# Shaping a nanobody against an anti-sigma factor antagonist

The target is an anti-sigma factor antagonist from Nitrospira, or possibly one domain of it.

Target sequence: MLTVEASPDGTTLTFKPVGRFDGKIYQEFQDAYQRSAEPTSHYMVDFGRIDYIDSSGLGMLLKLRERAGGSKTRVHLANCSSEIKKILRIANFHSLFTVA

The binder is a 125-residue nanobody, numbered sequentially rather than by an antibody scheme.

Starting sequence: QVQLQESGGGLVQPGGSLRLSCAASGLTFESYSMGWFRQAPGKEREFVAMINRVGGRTDYADSVKGRFTISRDNGKNTVYLQMDSLKPEDTAVYYCAASKYVLNGRNLGNYFDSWGQGTQVTVSS

The predicted pose of the binder on its target:
């Protein structure tokens, strides 16, 4: 299940996946960001309901970053648990994304 | 295959009411967010209302807030649009649509995959 949320001013598109951020959600997540009429100013991925991420999940975030033009400031990874933050740090994602 | 069929359109005087229905088949209805869109002659299709698959959260276009109410009956695989205090500018073809996503916010029409054929609503003296 994936929630898509548009900010009131239309500048931010937030994706809110649930459960596992792995290869099983890959097509749904890719389809979701590809459906924006044009790249928005900012993307947010809300990890508040995510309890697992693997290499496929990390790959999905890199694809979203590419869609956003390869900028650290245009993709925000929000509400990460301490375990998710550890995985992101090991993968050096703090250099590629804004992590909270 | 998902199929959506609207009904309940017609001619009504200004200030009147109509209730549109959209029967859905070929899907697990409760797993879909449902929406209503409309298109007046010579204009682009516009968002009217949406009700999400989870929790039933609703959203409305500003032009219809307080006058229109979207609802769903998962037991009947049907979404409704209650339209009160109708105005001539509400005249349009109304379309039912379905999305596999939970949707929050405006301008998310691109996330609706399945569309009905439409039902005409005409508000005229």
């Amino acid at each position: 299940m994936l929630t898509v949320e548009a900010s009131p001013d239309g500048t931010t598109l937030t994706f809110k996946p649930v459960g596992r951020f792995d290869g099983k959600i890959y097509q749904e997540f890719q389809d979701a960001y590809q459906r924006s009429a044009e790249p928005t100013s900012h993307y947010m991925v809300d990890f508040g309901r995510i309890d697992y991420i693997d290499s496929s999940g990390l790959g999905m975030l890199l694809k979203l970053r590419e869609r956003a033009g390869g900028s650290k400031t245009r993709v925000h990874l929000a509400n990460c648990s301490s375990e998710i933050k550890k995985i992101l740090r090991i993968a050096n994602f703090h250099s590629l994304f804004t992590v909270a | 295959q998902v199929q959506l069929q609207e009904s309940g359109g017609g001619l009504v005087q200004p200030g009147g009411s109509l209730r549109l229905s959209c029967a859905a088949s070929g899907l697990t209805f409760e797993s879909y967010s449902m929406g209503w869109f409309r298109q007046a002659p010579g204009k682009e299709r516009e968002f009217v209302a949406m009700i999400n698959r989870v929790g039933g959260r609703t959203d409305y276009a500003d032009s219809v807030k307080g006058r229109f109410t979207i609802s769903r009956d998962n037991g009947k695989n049907t979404v409704y649009l209650q339209m009160d205090s109708l105005k001539p500018e509400d005249t349009a073809v109304y379309y039912c649509a379905a999305s596999k996503y939970v949707l929050n916010g405006r301008n998310l029409g691109n996330y609706f995959d399945s569309w009905g054929q439409g039902t005409q609503v005409t508000v005229s003296s």

The site on the target runs from M1 along a strand (L2 to A6) and across to a helix bearing E28, D31, A32 and R35, followed by S36. All structures and outcomes here come from computational prediction and may not match real binding.

Each trial makes substitutions in the baseline, the best design so far. Substituted positions always belong to the binder and lie in its variable loops: 31 in CDR1, 53 and 57 in CDR2, and 101 to 113 in CDR3.

## CDR3 across the helix and strand

Are N to R at position 110 and Y to S at position 111 likely to make the binder stickier toward the target?

No, likely far less sticky. In the baseline, N110 hydrogen-bonds with target R35, while Y111 rests against target V4, A32 and R35 and hydrogen-bonds to the A32 backbone. The variant has no reliable modelled pose. Serine probably leaves the ring's space unfilled, and arginine may repel R35, but the effects cannot be separated.

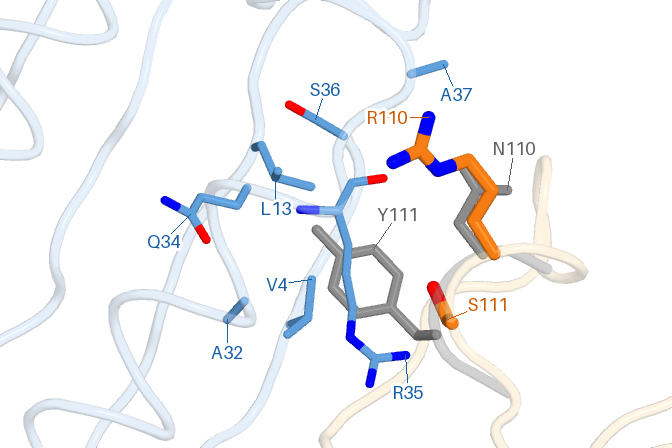
Substitutions at 110 and 111 overlaid on the baseline pose near target V4, A32 and R35, with old side chains gray, new ones orange and target residues blue. Each close-up shows one of several predicted models, with close polar atoms joined by dashes; only those that persist from model to model count as bonds in the text.

Is the variant with R to A at position 53, Y to F at position 111 and F to Y at position 112 predicted to be the better binder?

No, predicted worse. The binder settles into a different pose, with F111 against target A6 and G10. Position 53 loses its packing on target M1, and 112 its faint contact with target R35. Phenylalanine cannot make the tyrosine hydroxyl's hydrogen bond, which may have helped locate the loop.

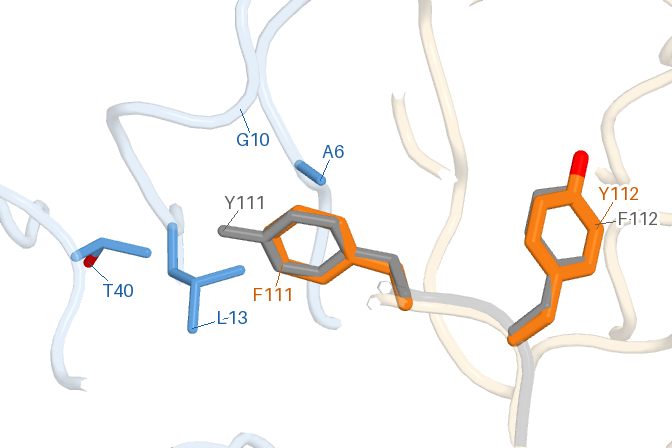
Substitutions at 111 and 112 near target A6, G10 and L13, with the old binder overlaid on the new pose.

Where does the variant with V to D at position 102 and F to A at position 112 stand relative to the baseline?

Far behind in predicted binding. Baseline V102 lies against target M1 and T3, and its backbone hydrogen-bonds to that of target L2 and V4, as neighbouring strands do in a sheet. Aspartate is charged and poorly suited to strands, while alanine removes a ring that only grazes target R35. Either could explain why no dependable pose emerges.

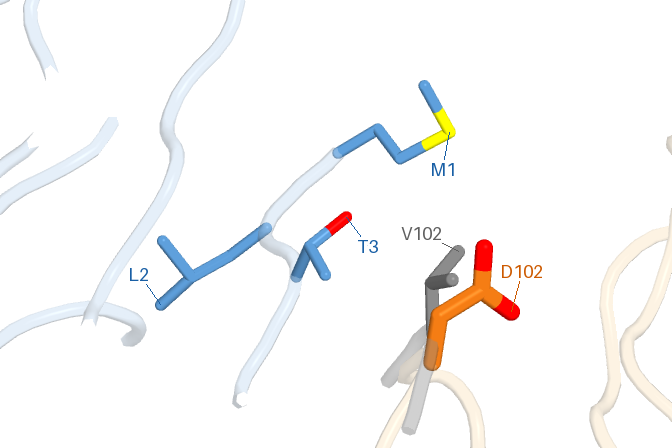
V to D at 102, overlaid on the baseline pose beside target M1, L2 and T3.

Are R to L at position 106, N to G at position 110 and D to E at position 113 likely to make the binder stickier?

No, likely less sticky. Position 106 skims target A6 with either residue. G110 keeps a hydrogen bond from its own backbone to target R35 but lacks the side chain that bonded to the R35 backbone. E113, though still acidic, does not reproduce the salt bridge from D113 to R35. The weakened hold on R35 is a plausible cause.

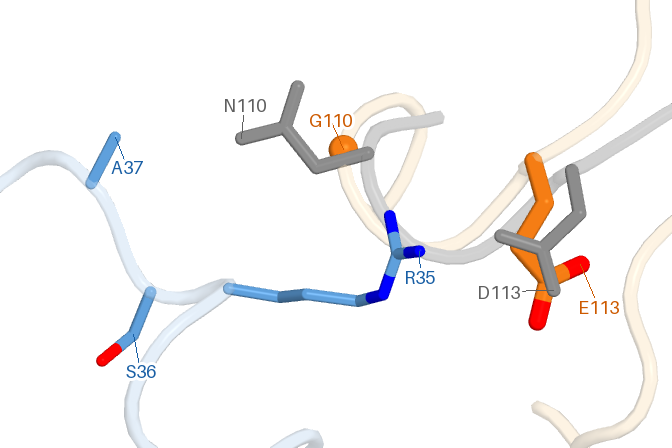
Substitutions at 110 and 113 beside target R35, S36 and A37.

## Side chains facing E5 and R35

Is the variant with N to K at position 104 and D to S at position 113 predicted to be the better binder?

Yes, predicted better. Like asparagine, K104 packs against target E5 and pairs its backbone with target V4 and A6, but its positive tip adds a salt bridge to E5. Binder Y111 also gains a hydrogen bond to the target's S36 backbone. These gains seem to outweigh losing the salt bridge from 113 to target R35 and the packing of binder R53 on target M1. Both substitutions enter the baseline.

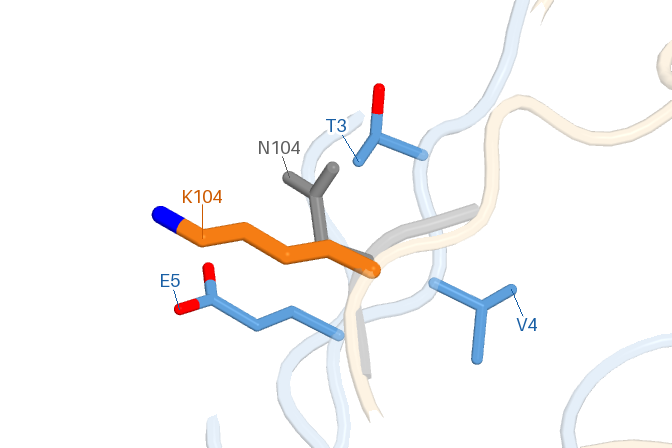
N to K at 104 beside target T3, V4 and E5.

Where does the variant with Y to F at position 111 and S to D at position 113 stand relative to the baseline?

Behind in predicted binding. D113 restores the salt bridge to target R35, and F111 keeps the ring's packing while also reaching target L13. However, the hydroxyl's hydrogen bonds to the target backbone at A32 and S36 disappear, as does one from binder Y101 to target D31. The recovered salt bridge apparently does not compensate.

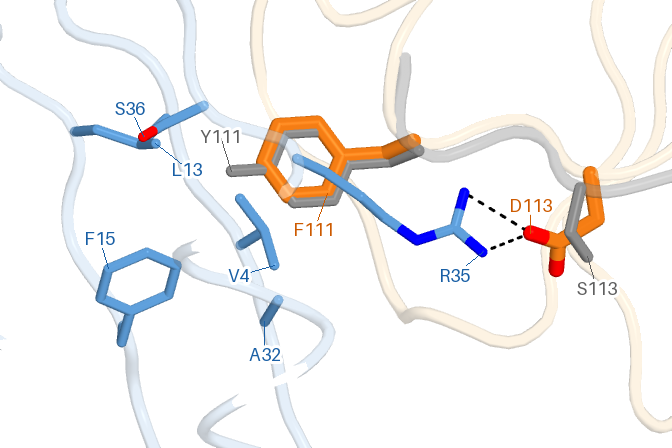
Substitutions at 111 and 113 near target V4, L13, A32, R35 and S36.

Are N to M at position 110 and Y to S at position 111 likely to make the binder stickier?

No, likely much less sticky, and no trustworthy pose is found. Methionine lacks the amide that bonds to the target's R35 backbone, and serine cannot span target V4, A32 and R35. The result resembles the earlier pairing of S111 with arginine, casting suspicion on the missing ring, although N110 is lost both times too.

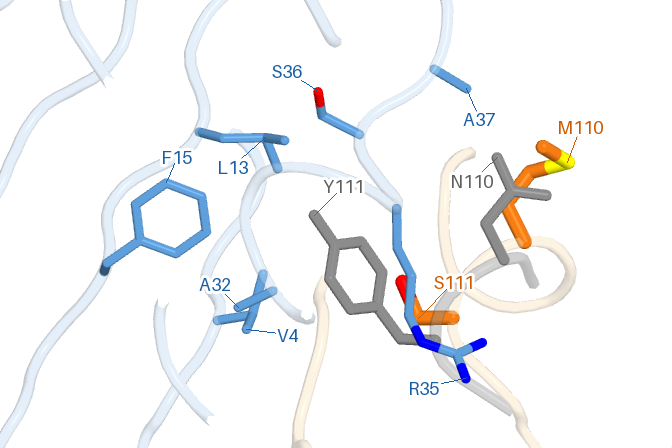
Substitutions at 110 and 111, overlaid on the baseline pose near target V4, A32, R35 and S36.

## Around the rim of the interface

Is the variant with S to D at position 31 and R to Y at position 53 predicted to be the better binder?

Yes, predicted better. Binder position 31 makes no consistent contact before or after, and Y53 only brushes target M1, as R53 does in the baseline. The contacts do not explain the gain. Both substitutions are carried forward.

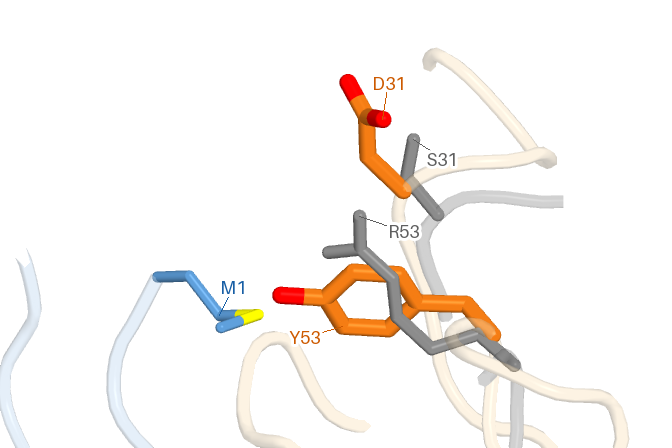
Substitutions at binder positions 31 and 53, with target M1.

Where does the variant with R to T at position 57, G to E at position 109 and F to Y at position 112 stand relative to the baseline?

Ahead in predicted binding, so all three join the baseline. Positions 57 and 109 have no lasting contact with the target, and the ring at 112 still only grazes target R35. An effect on loop shape or overall charge is possible, but the contacts offer no explanation.

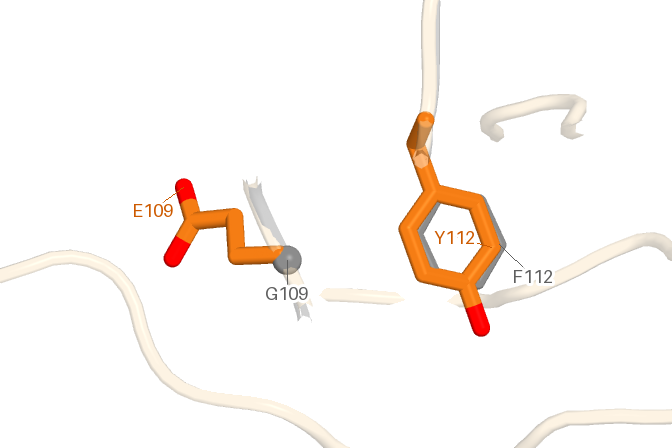
Substitutions at 109 and 112, with no target residue near enough to draw.

Are Y to L at position 53, K to N at position 104 and Y to F at position 111 likely to make the binder stickier?

No, likely less sticky. L53 stays in marginal contact with target M1. N104 preserves the backbone pairing but trades the salt bridge to target E5 for a hydrogen bond. F111 again packs in place without bonding to target A32 and S36, and binder Y101 again loses its bond to target D31. The repeated pattern suggests that the hydroxyl at 111 supports a wider polar network.

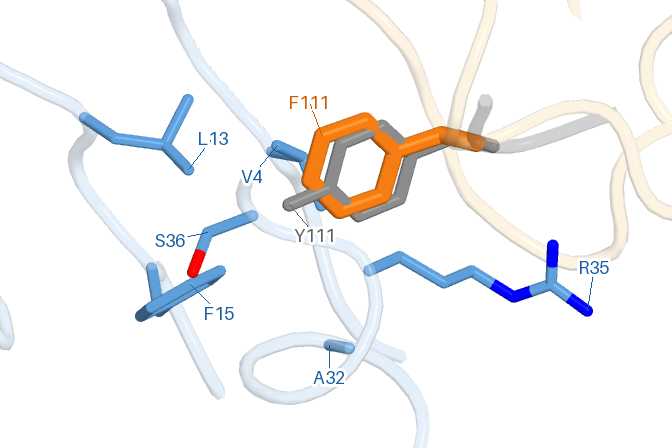
Y to F at 111 among target V4, L13, F15, A32, R35 and S36.

## Along CDR3 and over to CDR2

Is the variant with Y to F at position 101, L to T at position 108 and S to T at position 113 predicted to be the better binder?

No, predicted far worse. Baseline Y101 packs against target L2, V4 and A32 and hydrogen-bonds to target D31 and the backbone of E28 and A32. F101 keeps the packing but none of those bonds. T108 mostly loses leucine's contact with target A6, while binder K104 loses its salt bridge and sits near the like charge of target K16.

New contacts do form, from binder T113, K100 and N107 to target R35, D31 and P8 respectively, but they seem a poor exchange.

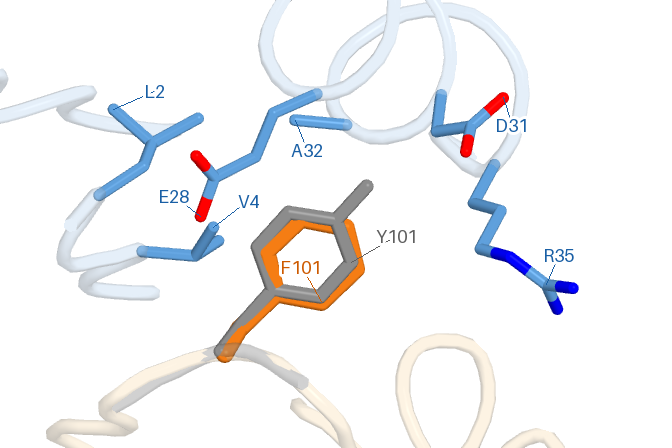
Y to F at 101 among target L2, V4, E28, D31 and A32.

Where does the variant with V to A at position 102 and Y to Q at position 112 stand relative to the baseline?

Far behind in predicted binding, with no convincing pose. Alanine could still make the backbone bonds, but it favors strands less than valine and offers less surface to target M1 and T3. As in the earlier trial at 102, the ring at 112 is also removed, so valine's own contribution remains uncertain.

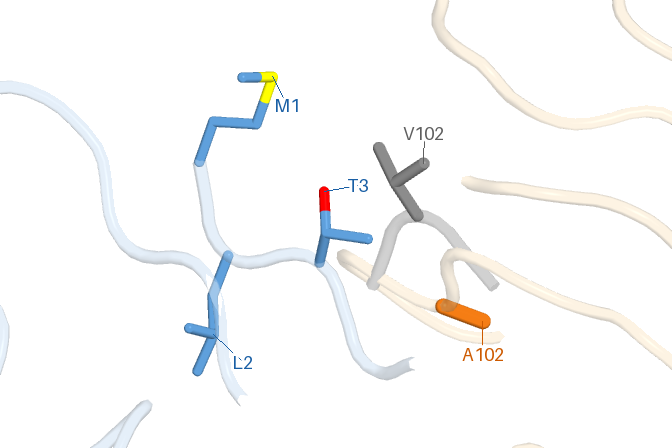
V to A at 102, overlaid on the baseline pose beside target M1, L2 and T3.

Are Y to M at position 101, L to F at position 108 and N to L at position 110 likely to make the binder stickier?

No, likely far less sticky. The variant cannot be placed on the target with confidence. Methionine and leucine lack the polar groups that bond to the target helix, and phenylalanine adds bulk where L108 meets target A6. Extra hydrophobic surface seems unable to replace specific hydrogen bonds here.

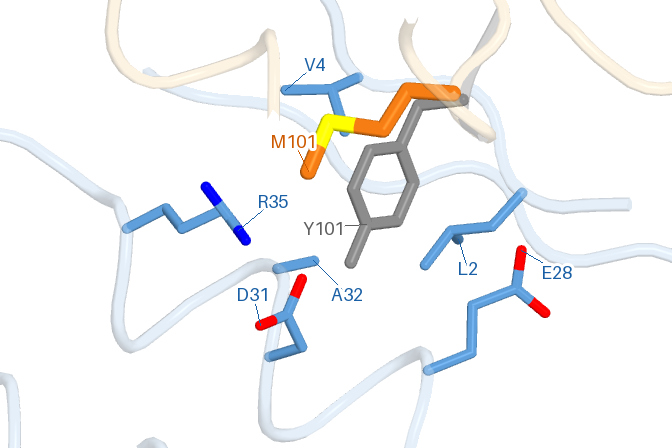
Y to M at 101, overlaid on the baseline pose near target L2, V4, D31 and A32.

Is the variant with Y to F at position 53 and R to Q at position 106 predicted to be the better binder?

No, predicted worse. F53 loses the faint contact with target M1, and Q106 skims target A6 just as arginine does. A hydroxyl and a positive charge are gone, but such small contact changes do not account for the decline.

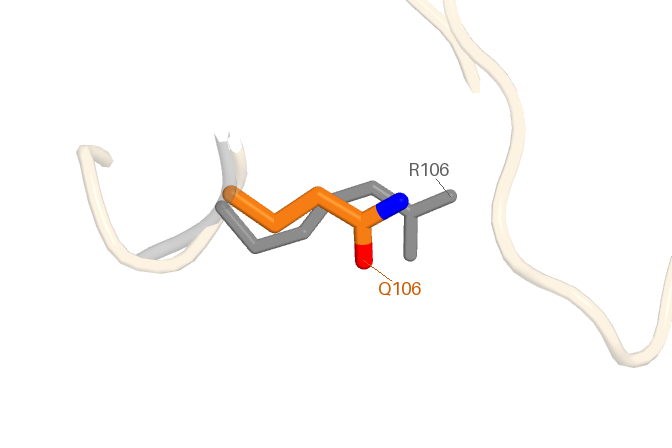
R to Q at 106, with no target residue near enough to draw.

Where does the variant with N to L at position 110 and Y to P at position 112 stand relative to the baseline?

Far behind in predicted binding, and its pose is unresolved. Baseline N110 both packs against target R35 and hydrogen-bonds to its backbone, and leucine's side chain could only pack. Proline removes the ring at 112 and restricts the backbone, which may distort the loop beside binder Y111.

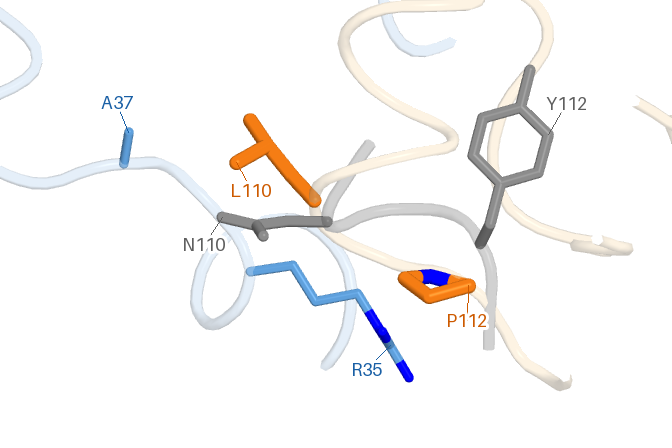
Substitutions at 110 and 112, overlaid on the baseline pose near target R35 and A37.

Are Y to I at position 53 and Y to T at position 112 likely to make the binder stickier?

No, likely much less sticky, with no reliable pose. These tyrosines make only glancing contact with target M1 and R35, so direct contacts explain little. Every variant without an aromatic residue at 112 has fared very poorly, suggesting that the ring supports CDR3, though it is never changed alone.

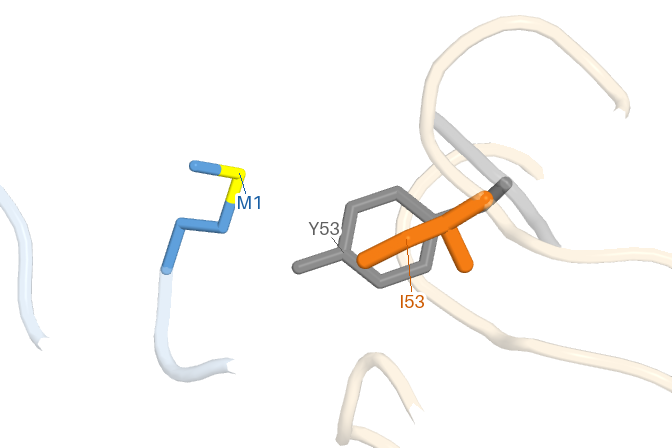
Y to I at 53, overlaid on the baseline pose near target M1.

Is the variant with Y to F at position 101 and Y to S at position 111 predicted to be the better binder?

No, predicted far worse. No credible pose remains. In the baseline, both tyrosines pack against target V4 and A32 and hydrogen-bond to the helix. Removing the hydroxyl from one and the ring from the other probably weakens both anchors at once.

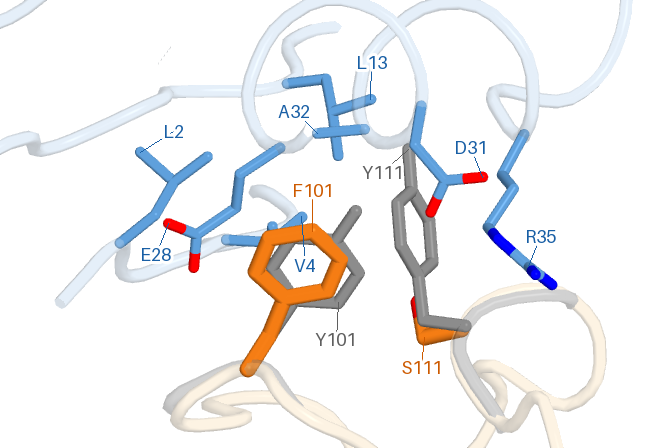
Substitutions at 101 and 111, overlaid on the baseline pose near target V4, D31, A32 and R35.

Where does the variant with Y to N at position 111 and S to A at position 113 stand relative to the baseline?

Far behind in predicted binding, without a dependable pose. Asparagine can hydrogen-bond, but it lacks tyrosine's reach and broad face for covering target V4, A32 and R35. Since S113 has only slight contact with R35, position 111 is the likelier cause.

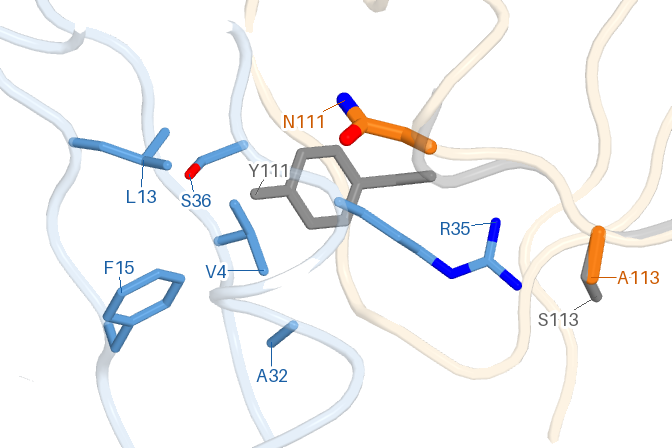
Substitutions at 111 and 113, overlaid on the baseline pose near target V4, A32, R35 and S36.

Are Y to R at position 101 and L to P at position 108 likely to make the binder stickier?

No, likely far less sticky, and the pose is uncertain. Arginine might seem suited to the target's acidic E28 and D31, but it puts a charge where the ring covered nonpolar L2, V4 and A32. Proline may also bend the loop and give up leucine's packing on target A6.

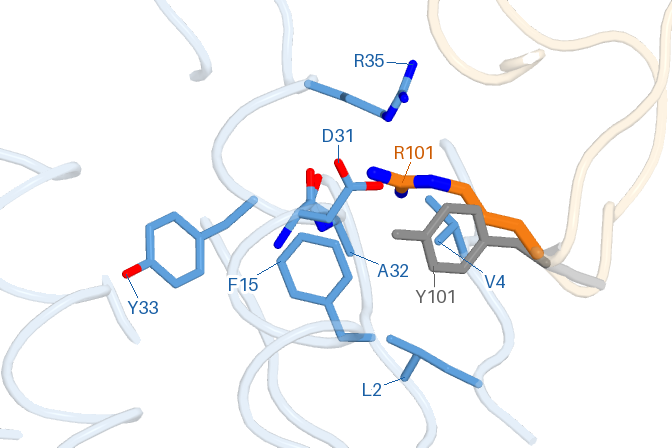
Y to R at 101, overlaid on the baseline pose near target L2, V4, D31, A32 and R35.

## What this target wants from a binder

The best design overall has a confidently modelled interface and is predicted to bind far better than the start. It carries S to D at position 31, R to Y at 53, R to T at 57, N to K at 104, G to E at 109, F to Y at 112 and D to S at 113.

Final sequence: QVQLQESGGGLVQPGGSLRLSCAASGLTFEDYSMGWFRQAPGKEREFVAMINYVGGTTDYADSVKGRFTISRDNGKNTVYLQMDSLKPEDTAVYYCAASKYVLKGRNLENYYSSWGQGTQVTVSS

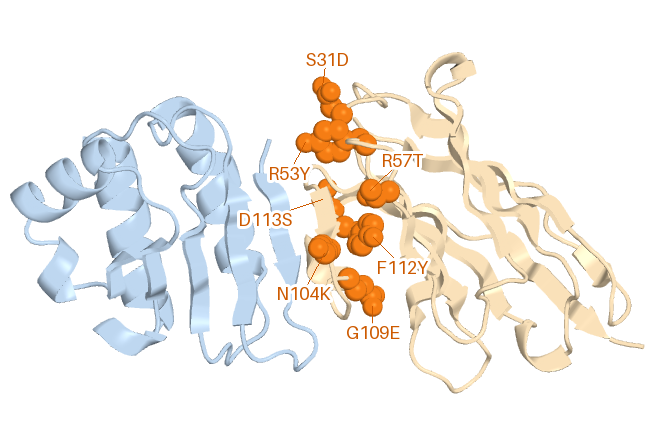
The final complex, with the target pale blue, the binder pale orange and side chains that differ from the start as orange spheres.

The predictions favor a CDR3 that pairs with the target's first strand through the backbones of 102 and 104. They favor valine at 102 against target M1 and T3, and lysine at 104 facing target E5. Binder V54 and L108 add nonpolar packing on target M1 and A6.

Toward the helix, they favor tyrosines at 101 and 111, whose rings cover target V4 and A32 while their hydroxyls find polar partners, and asparagine at 110 to hold target R35. A salt bridge from 113 appears dispensable, since the best design has serine there. Tyrosine at 53 and an aromatic residue at 112 are also favored, for reasons the contacts leave unclear.

Because substitutions always come in groups, these preferences are inferences. The predictions argue against shrinking V102 or making it acidic, replacing N110, removing the ring at 112, placing proline at 108 or 112, and exchanging Y101 or Y111, even for phenylalanine.